# Mutating a minibinder against a Micromonospora hydrolase

The target is an alpha/beta fold hydrolase from Micromonospora, possibly a single domain of it.

Target sequence: MNPTVVLVHGAYTDATCWHRVISRLCRSGHRAIVVANPLGDLSGYAAHLSSVLASIDGPIVLAGHSCGGVVATDAATEHDNVKALVYVAAIAPDKGESVPAWRLIPSWFIYSQRDPVIPVEVSRFMADRAGAQESVELPGASHALPAAQPQAVADIILRAATAV

Starting binder: SNAKLTIPYKDRGTLEEMKRKVEAAGYRYTGVEQEENEYYAFVNARGENVVLEIDGKELKIYNPDEILDFLAQ

Predicted structure:
């Protein structure tokens, strides 16, 4: 069974930032759901995302962009069918000490070396702290990776989907 | 191919009719991407996605799921 891919956008963008990634995911035979944040606050977005996750049968690959990584991480802790987290130029908060070891969700990271919003040293640190299954460090400067590098983003999401 | 529905593609009228059906089913057009083929993306209020591909003499539809029967008419 192919996992459902659920996509979470950042604070300064909307769900349309993912459309080029979605095209590639759908062509691969994966259902893709992009979750919009109409209210603009992170705690409301995490609650909304959690309700969407609760409605999905089968395995989920959950991808967050930018601050959407925080939203995705928070929501994922309540849902056993979230099998992978993909951080796309994203914040990956530390949740290891409060989460039992058997509930650790494997993670994948992709980010740019010259990202002007999240310094690459911060992304490397977060990926190492998370024990990432894979980290893809792109040579460019884009923070808006789903729009700027849709093939690379889709590819790592699909590798995560295959691994789980 | 992972397309769930494939129909013959004659001309742009074929595409426009399918776009209208997808939109009538509650989806909003979000954009086109040109690679080796043209890919048209759509999303509904629940965040679910449908993609259309013009592939030579075929129009391929990905992820139509709950609207498959409606689109196939």
């Amino acid at each position: 069974m192919n996992p459902t891919v659920v996509l979470v956008h950042g604070a300064y963008t909307d769900a349309t930032c993912w459309h080029r990634v979605i095209s590639r995911l759908c062509r691969s035979g994966h259902r893709a759901i992009v979750v919009a944040n109409p209210l603009g606050d992170l705690s409301g977005y995490a609650a909304h995302l959690s309700s969407v996750l609760a409605s999905i049968d089968g395995p989920i690959v959950l991808a967050g962009h930018s601050c959407g990584g925080v939203v995705a991480t928070d929501a994922a802790t309540e849902h056993d069918n979230v099998k992978a987290l993909v951080y796309v130029a994203a914040i990956a908060p530390d949740k290891g000490e409060s989460v039992p070891a058997w509930r650790l969700i494997p993670s994948w990271f992709i980010y740019s070396q010259r990202d002007p919003v999240i310094p690459v040293e911060v992304s490397r640190f977060m990926a190492d702290r998370a024990g990432a299954q894979e980290s893809v460090e792109l040579p460019g400067a884009s923070h808006a990776l789903p729009a700027a590098q849709p093939q690379a983003v889709a590819d790592i999401i699909l590798r995560a989907a295959t691994a789980v | 191919s992972n397309a769930k529905l494939t129909i013959p593609y004659k001309d742009r009228g074929t595409l426009e009719e399918m776009k209208r059906k997808v939109e009538a089913a509650g989806y909003r057009y979000t954009g086109v991407e040109q690679e080796e083929n043209e890919y048209y993306a759509f999303v509904n209020a629940r965040g679910e996605n449908v993609v259309l591909e013009i592939d030579g003499k075929e129009l391929k539809i990905y992820n139509p799921d709950e609207i498959l029967d409606f689109l196939a008419q």

All structures and changes in binding described here are computed predictions, not laboratory measurements.

## 1. Y39→E

Y39, on the binder's third strand, lies against target R27 and hydrogen-bonds to it. With glutamate here, the mutant is predicted to bind far more loosely than the starting design. It has no reliable placement on the target. A carboxylate could pair with arginine in principle, but apparently cannot replace what the tyrosine ring provides.

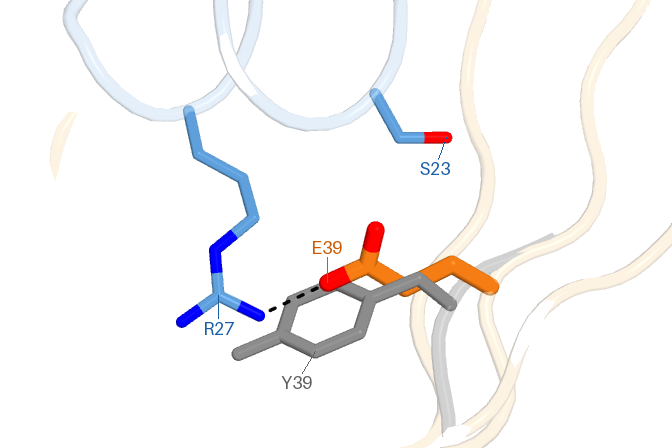
Y39→E beside target S23 and R27, with the old side chain gray, the new one orange and target residues blue. Throughout, dashed lines are the polar contacts of just the one model drawn; a bond that most other predictions lack is treated as absent in the text.

## 2. Y39→K and N49→I

Y39 again gives up the ring that meets target R27, while N49, on the binder's fourth strand, normally touches target I22 and hydrogen-bonds to the backbone of A32. The predicted consequence is greatly weakened binding. No convincing complex forms. Lysine may repel the arginine, and isoleucine has no polar group to offer the backbone, but the effects cannot be separated.

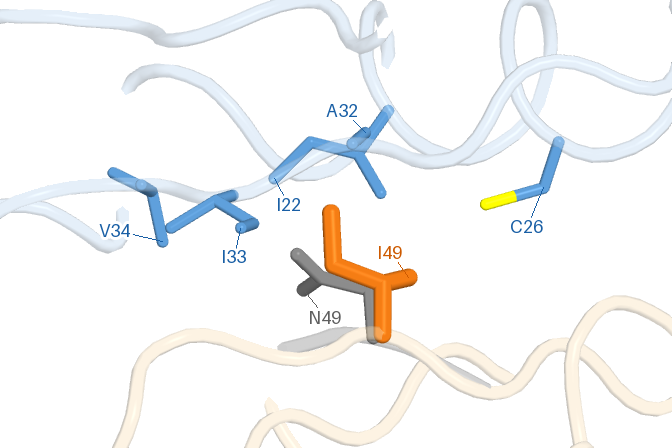
N49→I, overlaid on the earlier pose, with target I22, C26, A32, I33 and V34.

## 3. T6→V and A41→F

Neither T6, on the binder's first strand, nor A41, on its third, makes lasting contact with the target. The pair is predicted to be strongly affinity-enhancing, and this mutant becomes the current lead.

V6 stays out of contact, but F41 settles against H19, I22 and S23 on a target helix. Binder T30 and E33 gain hydrogen bonds to H19, and binder N2 now leans on target R27. In exchange, binder E33 and E35 lose salt bridges to target R24 and R27 respectively, and binder V51 leaves target C26. The ring plausibly fills space that alanine left empty, although neither mutation is tested alone.

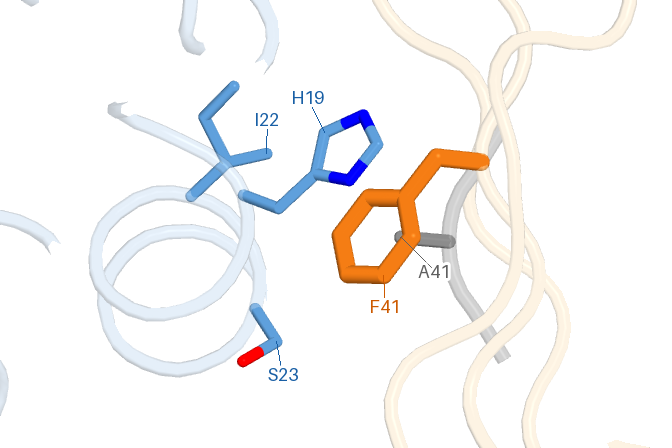
A41→F with target H19, I22 and S23.

## 4. Y62→W and N63→E

Y62, on the binder's fifth strand, rests on target C26 and R27, and the adjoining loop residue N63 grazes target C26, H30, R31 and A32. Together, these mutations are predicted to disfavor binding heavily relative to the current lead. W62 keeps the tyrosine's partners, E63 makes no stable contact, and binder N2 loses its hold on target R27 and G29. The larger ring may disturb N2, though the new charge could also contribute.

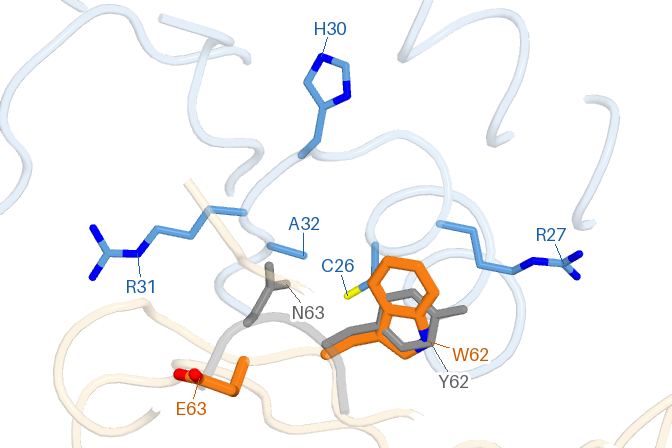
Y62→W and N63→E with target C26, R27, H30, R31 and A32.

## 5. V43→I and E48→Q

V43, on the binder's third strand, only brushes target V34. E48, on the fourth, lies against target R31 and I33 and forms a salt bridge with the arginine. The prediction is that this is probably a much worse binder. Its position on the target is uncertain. Glutamine cannot keep the ion pair and isoleucine adds bulk, so either could be responsible.

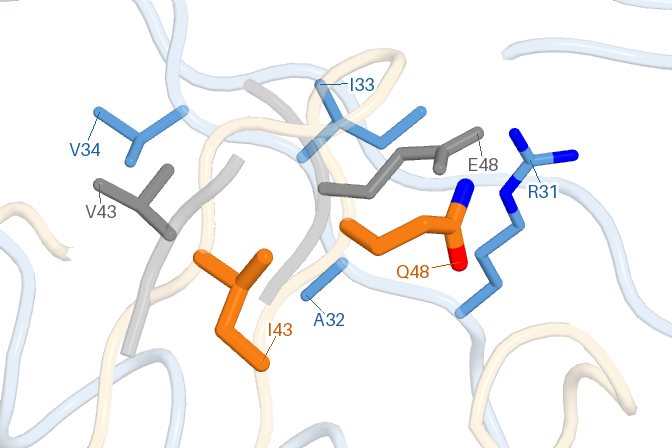
E48→Q and V43→I with target R31, A32, I33 and V34.

## 6. V43→L

Here binder V43, with its glancing contact to target V34, changes alone. Predicted binding goes down sharply. L43 finds no consistent partner, and the binder shifts, losing the E33 hydrogen bond to target H19, the E48 salt bridge to target R31 and the N49 contact with target I22. The longer side chain probably does not fit the original docking arrangement.

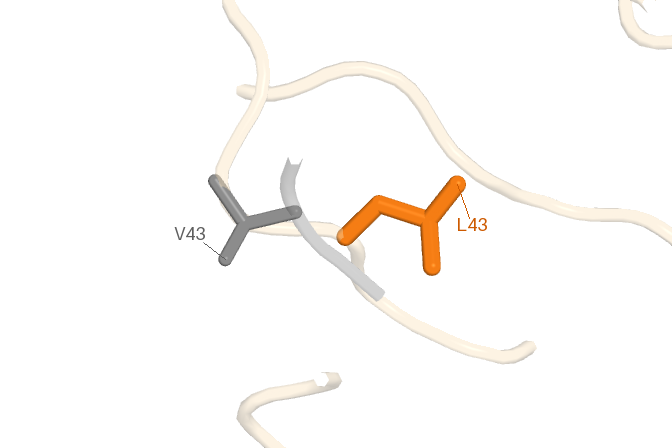
V43→L, with the old binder overlaid on the new pose.

## 7. E33→Q

E33, on the binder's second strand, sits against target H19 and R20, hydrogen-bonding to the histidine and forming a salt bridge with the arginine. The mutant is expected to bind far more loosely than the current lead. Q33 still touches both residues, but loses the bond to H19 and offers R20 only a hydrogen bond. Since the shape hardly changes, the negative charge appears to be what matters.

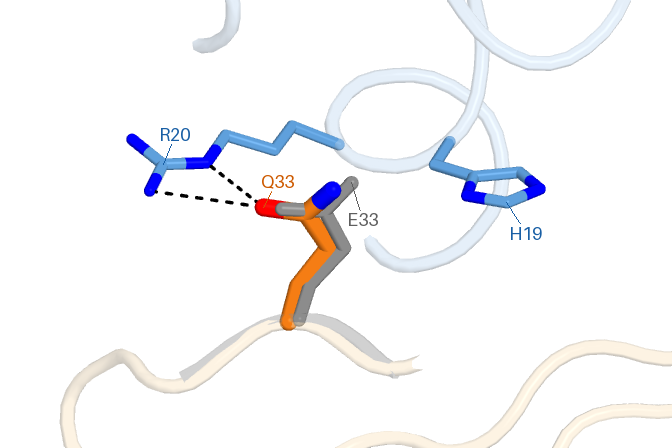
E33→Q with target H19 and R20.

## 8. E33→T and Y62→M

This mutant replaces both the glutamate facing target H19 and R20 and the tyrosine covering target C26 and R27. The computed consequence is much weaker binding. T33 merely touches R20. M62 retains the tyrosine's partners, but binder N2 loses its packing and hydrogen bond with R27. Losing the carboxylate is a likely cause, given E33→Q, and methionine may add to the cost.

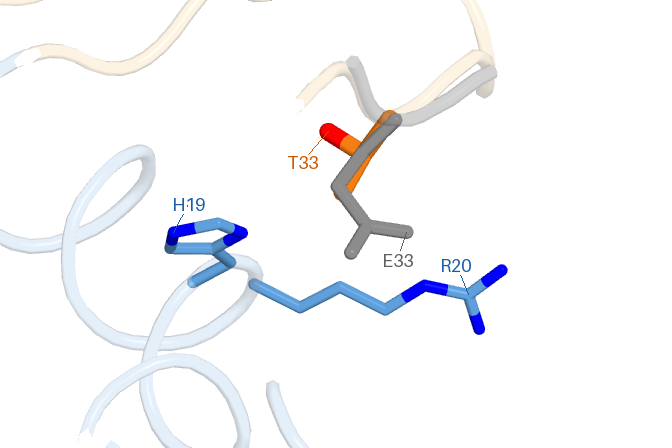
E33→T with target H19 and R20.

## 9. T30→A

T30, on the binder's second strand, hydrogen-bonds to target H19. The mutation is predicted to be affinity-lowering, though less severely than the preceding ones. A30 only skims target T16 and H19, and binder E33 also loses its bond to H19. The threonine hydroxyl may hold the histidine in an orientation that suits the glutamate.

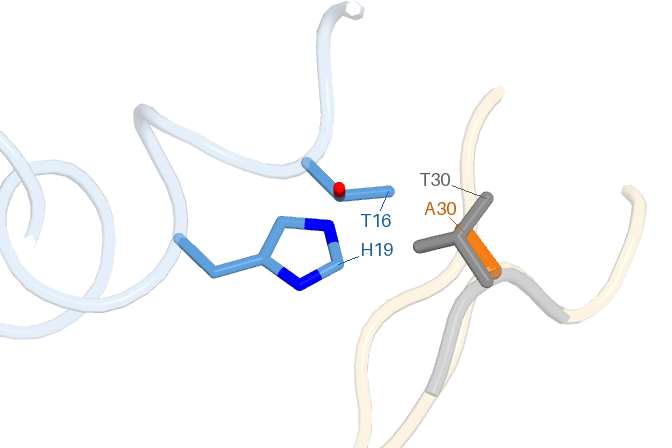
T30→A with target T16 and H19.

## 10. E33→Q and V43→W

Binder E33 engages target H19 and R20, while binder V43 sits just within reach of target V34. These mutations are modelled as strongly disfavoring binding. No dependable pose emerges. That fits the earlier single mutants, where removing the charge at 33 and lengthening the side chain at 43 were each costly, although tryptophan's own share is unknown.

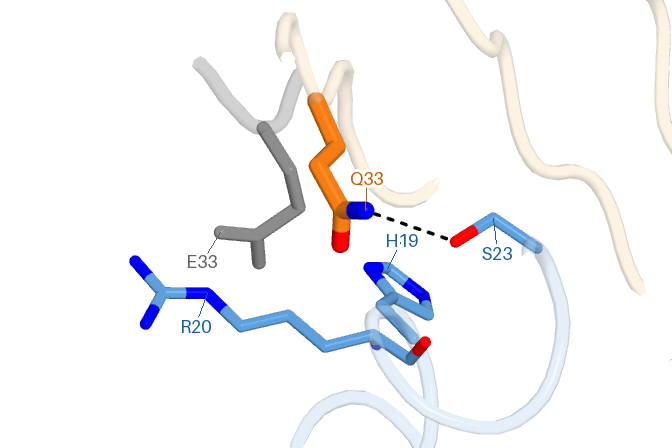
E33→Q with target H19, R20 and S23.

## 11. E35→N and E48→Q

E35, in a binder loop, touches target R20 and forms a salt bridge with R24. Binder E48 pairs with target R31 and touches I33. By prediction, this is probably a far poorer binder than the current lead. It fails to dock convincingly, perhaps because neutral amides give up attraction to arginines in separate parts of the site.

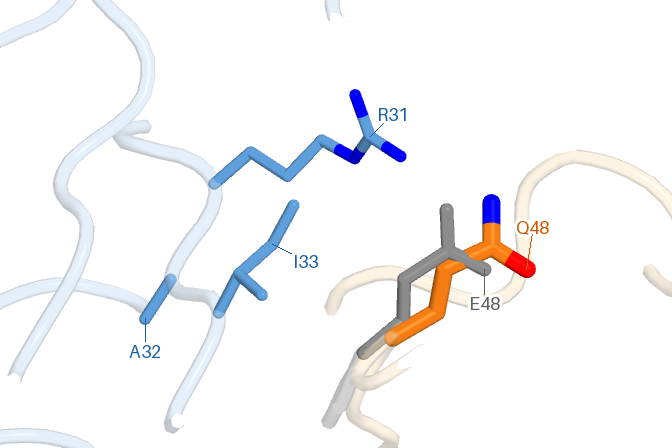
E48→Q, overlaid on the earlier pose, with target R31, A32 and I33.

## 12. E35→F

Binder E35, the neighbor of target R20 and R24, now changes alone to an aromatic residue. Computed binding drops steeply. There is no trustworthy pose from which to read contacts. Phenylalanine can stack on arginine but cannot form a salt bridge, so this loop position probably needs its charge.

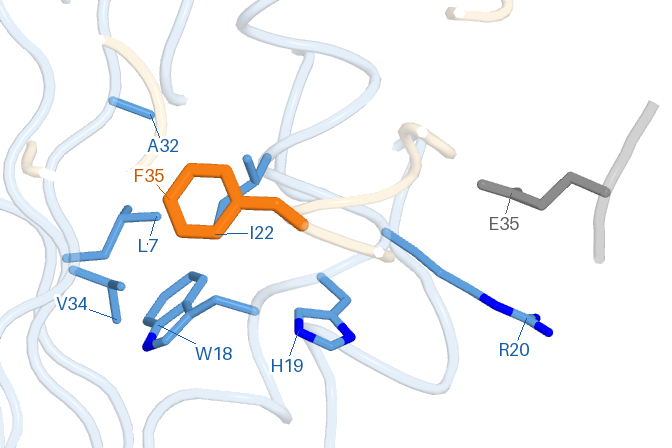
E35→F, overlaid on the earlier pose, with target residues including W18, H19, R20 and I22.

## 13. R46→K and D65→H

Both residues lie in binder loops, R46 in faint contact with target I33 and V52, and D65 with target R31. The mutant is predicted to bind about as tightly as the current lead and is not carried forward. K46 behaves like the arginine, H65 rests on R31, and binder N63 closes on target C26. Binder N49 loses its main-chain hydrogen bond with target A32. These changes may cancel, or simply matter little.

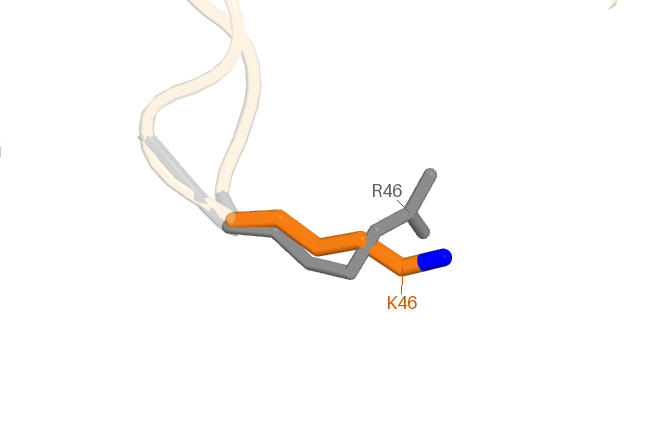
R46→K on the binder.

## 14. N63→V

Binder N63 has only marginal contact with target C26, H30, R31 and A32. Valine here is predicted to favor binding, and this mutant becomes the current lead. V63 has no persistent target contact, and the main-chain hydrogen bond between binder N49 and target A32 is lost, so the contacts do not explain the gain.

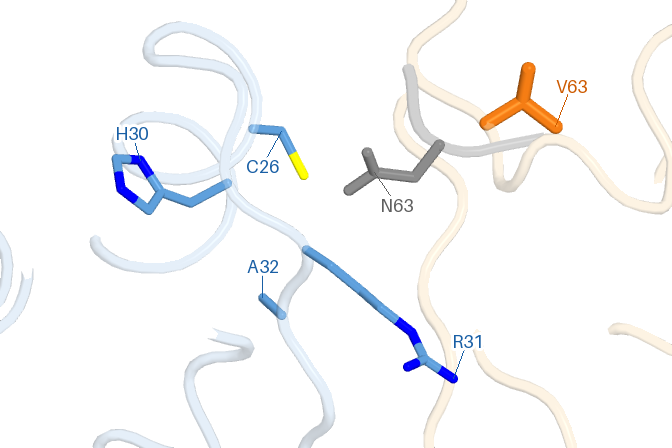
N63→V with target C26, H30, R31 and A32.

## 15. Y39→L and Y62→E

In the current lead, Y39 lies against target S23 and R27 and hydrogen-bonds to the latter, while Y62 covers target C26 and R27. The computation suggests a much worse binder. The complex has no well-defined arrangement. Stripping both rings from around R27 probably removes packing that leucine and glutamate cannot restore.

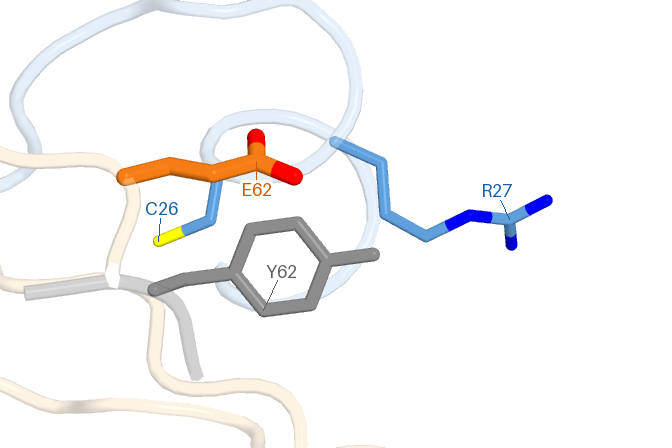
Y62→E, overlaid on the earlier pose, with target C26 and R27.

## 16. V43→T

Binder V43, still lightly touching target V34, trades a methyl group for a hydroxyl. Predicted binding stays put, and the current lead keeps its valine. T43 brushes V34 in the same way, although binder E48 slips off target I33. Threonine is close to valine in shape, so the contrast with leucine suggests that size matters more here than polarity.

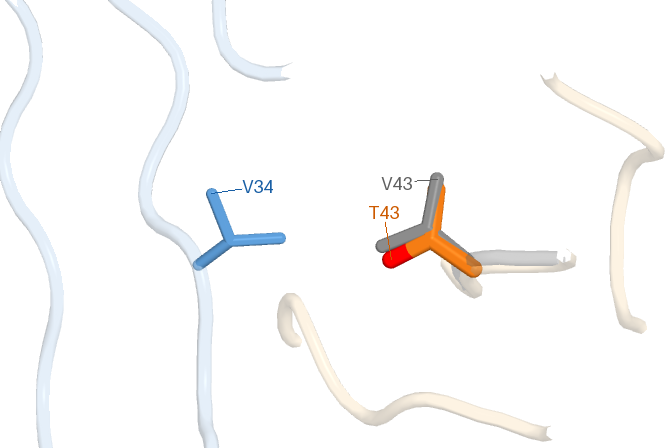
V43→T with target V34.

## 17. Y39→T and F41→Q

These third-strand binder rings line the target helix, Y39 at S23 and R27, and F41 at H19, I22 and S23. The mutant is predicted to bind far more loosely than the current lead. T39 hydrogen-bonds to S23, and Q41 bonds to H19 and touches S23, but they no longer reach R27 and I22. Binder V51 regains target C26, while binder R46 comes close to the like-charged target R31. The new hydrogen bonds seem a poor exchange for aromatic packing.

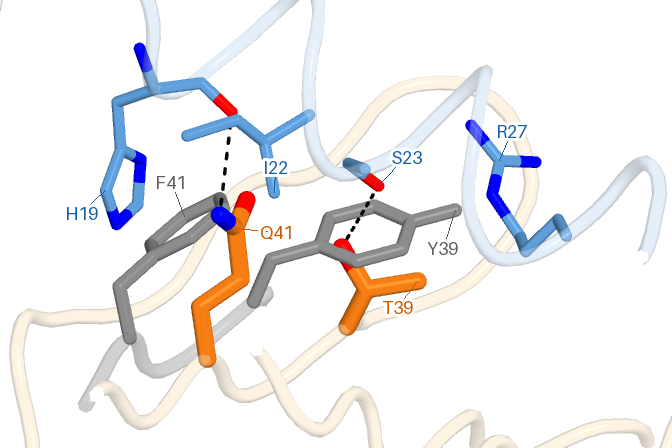
F41→Q and Y39→T with target H19, I22, S23 and R27.

## What the target wants from a binder

The best design is mutant 14, which carries T6→V, A41→F and N63→V. It has a confidently modelled interface and is predicted to bind far better than the starting design.

Final binder: SNAKLVIPYKDRGTLEEMKRKVEAAGYRYTGVEQEENEYYFFVNARGENVVLEIDGKELKIYVPDEILDFLAQ

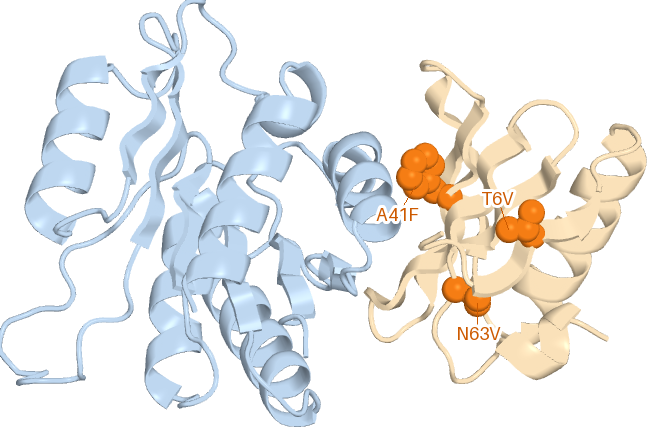
The final complex, with the target pale blue, the binder pale orange and side chains that differ from the start as orange spheres.

The predictions favor aromatic side chains along the target helix from H19 to R27: binder F41 over H19, I22 and S23, with binder Y39 and Y62 around R27. Every mutant that replaces one of these rings fares much worse, although only Y39 is replaced on its own.

They also favor acidic residues opposite the target's arginines. Binder E33, E35, E36 and E48 pair with target R20, R24, R27 and R31 respectively, with the clearest evidence for E33 and E35. A hydroxyl at binder position 30 suits target H19. Binder N2, G47 and N49 add hydrogen bonds to the target backbone at R27, V34 and A32, though their individual worth is untested.

Finally, the predictions prefer a small, beta-branched valine or threonine at binder position 43, and valine over asparagine at 63. They argue against enlarging residue 43, neutralizing the interface glutamates, or trading the aromatic rings for polar or charged side chains.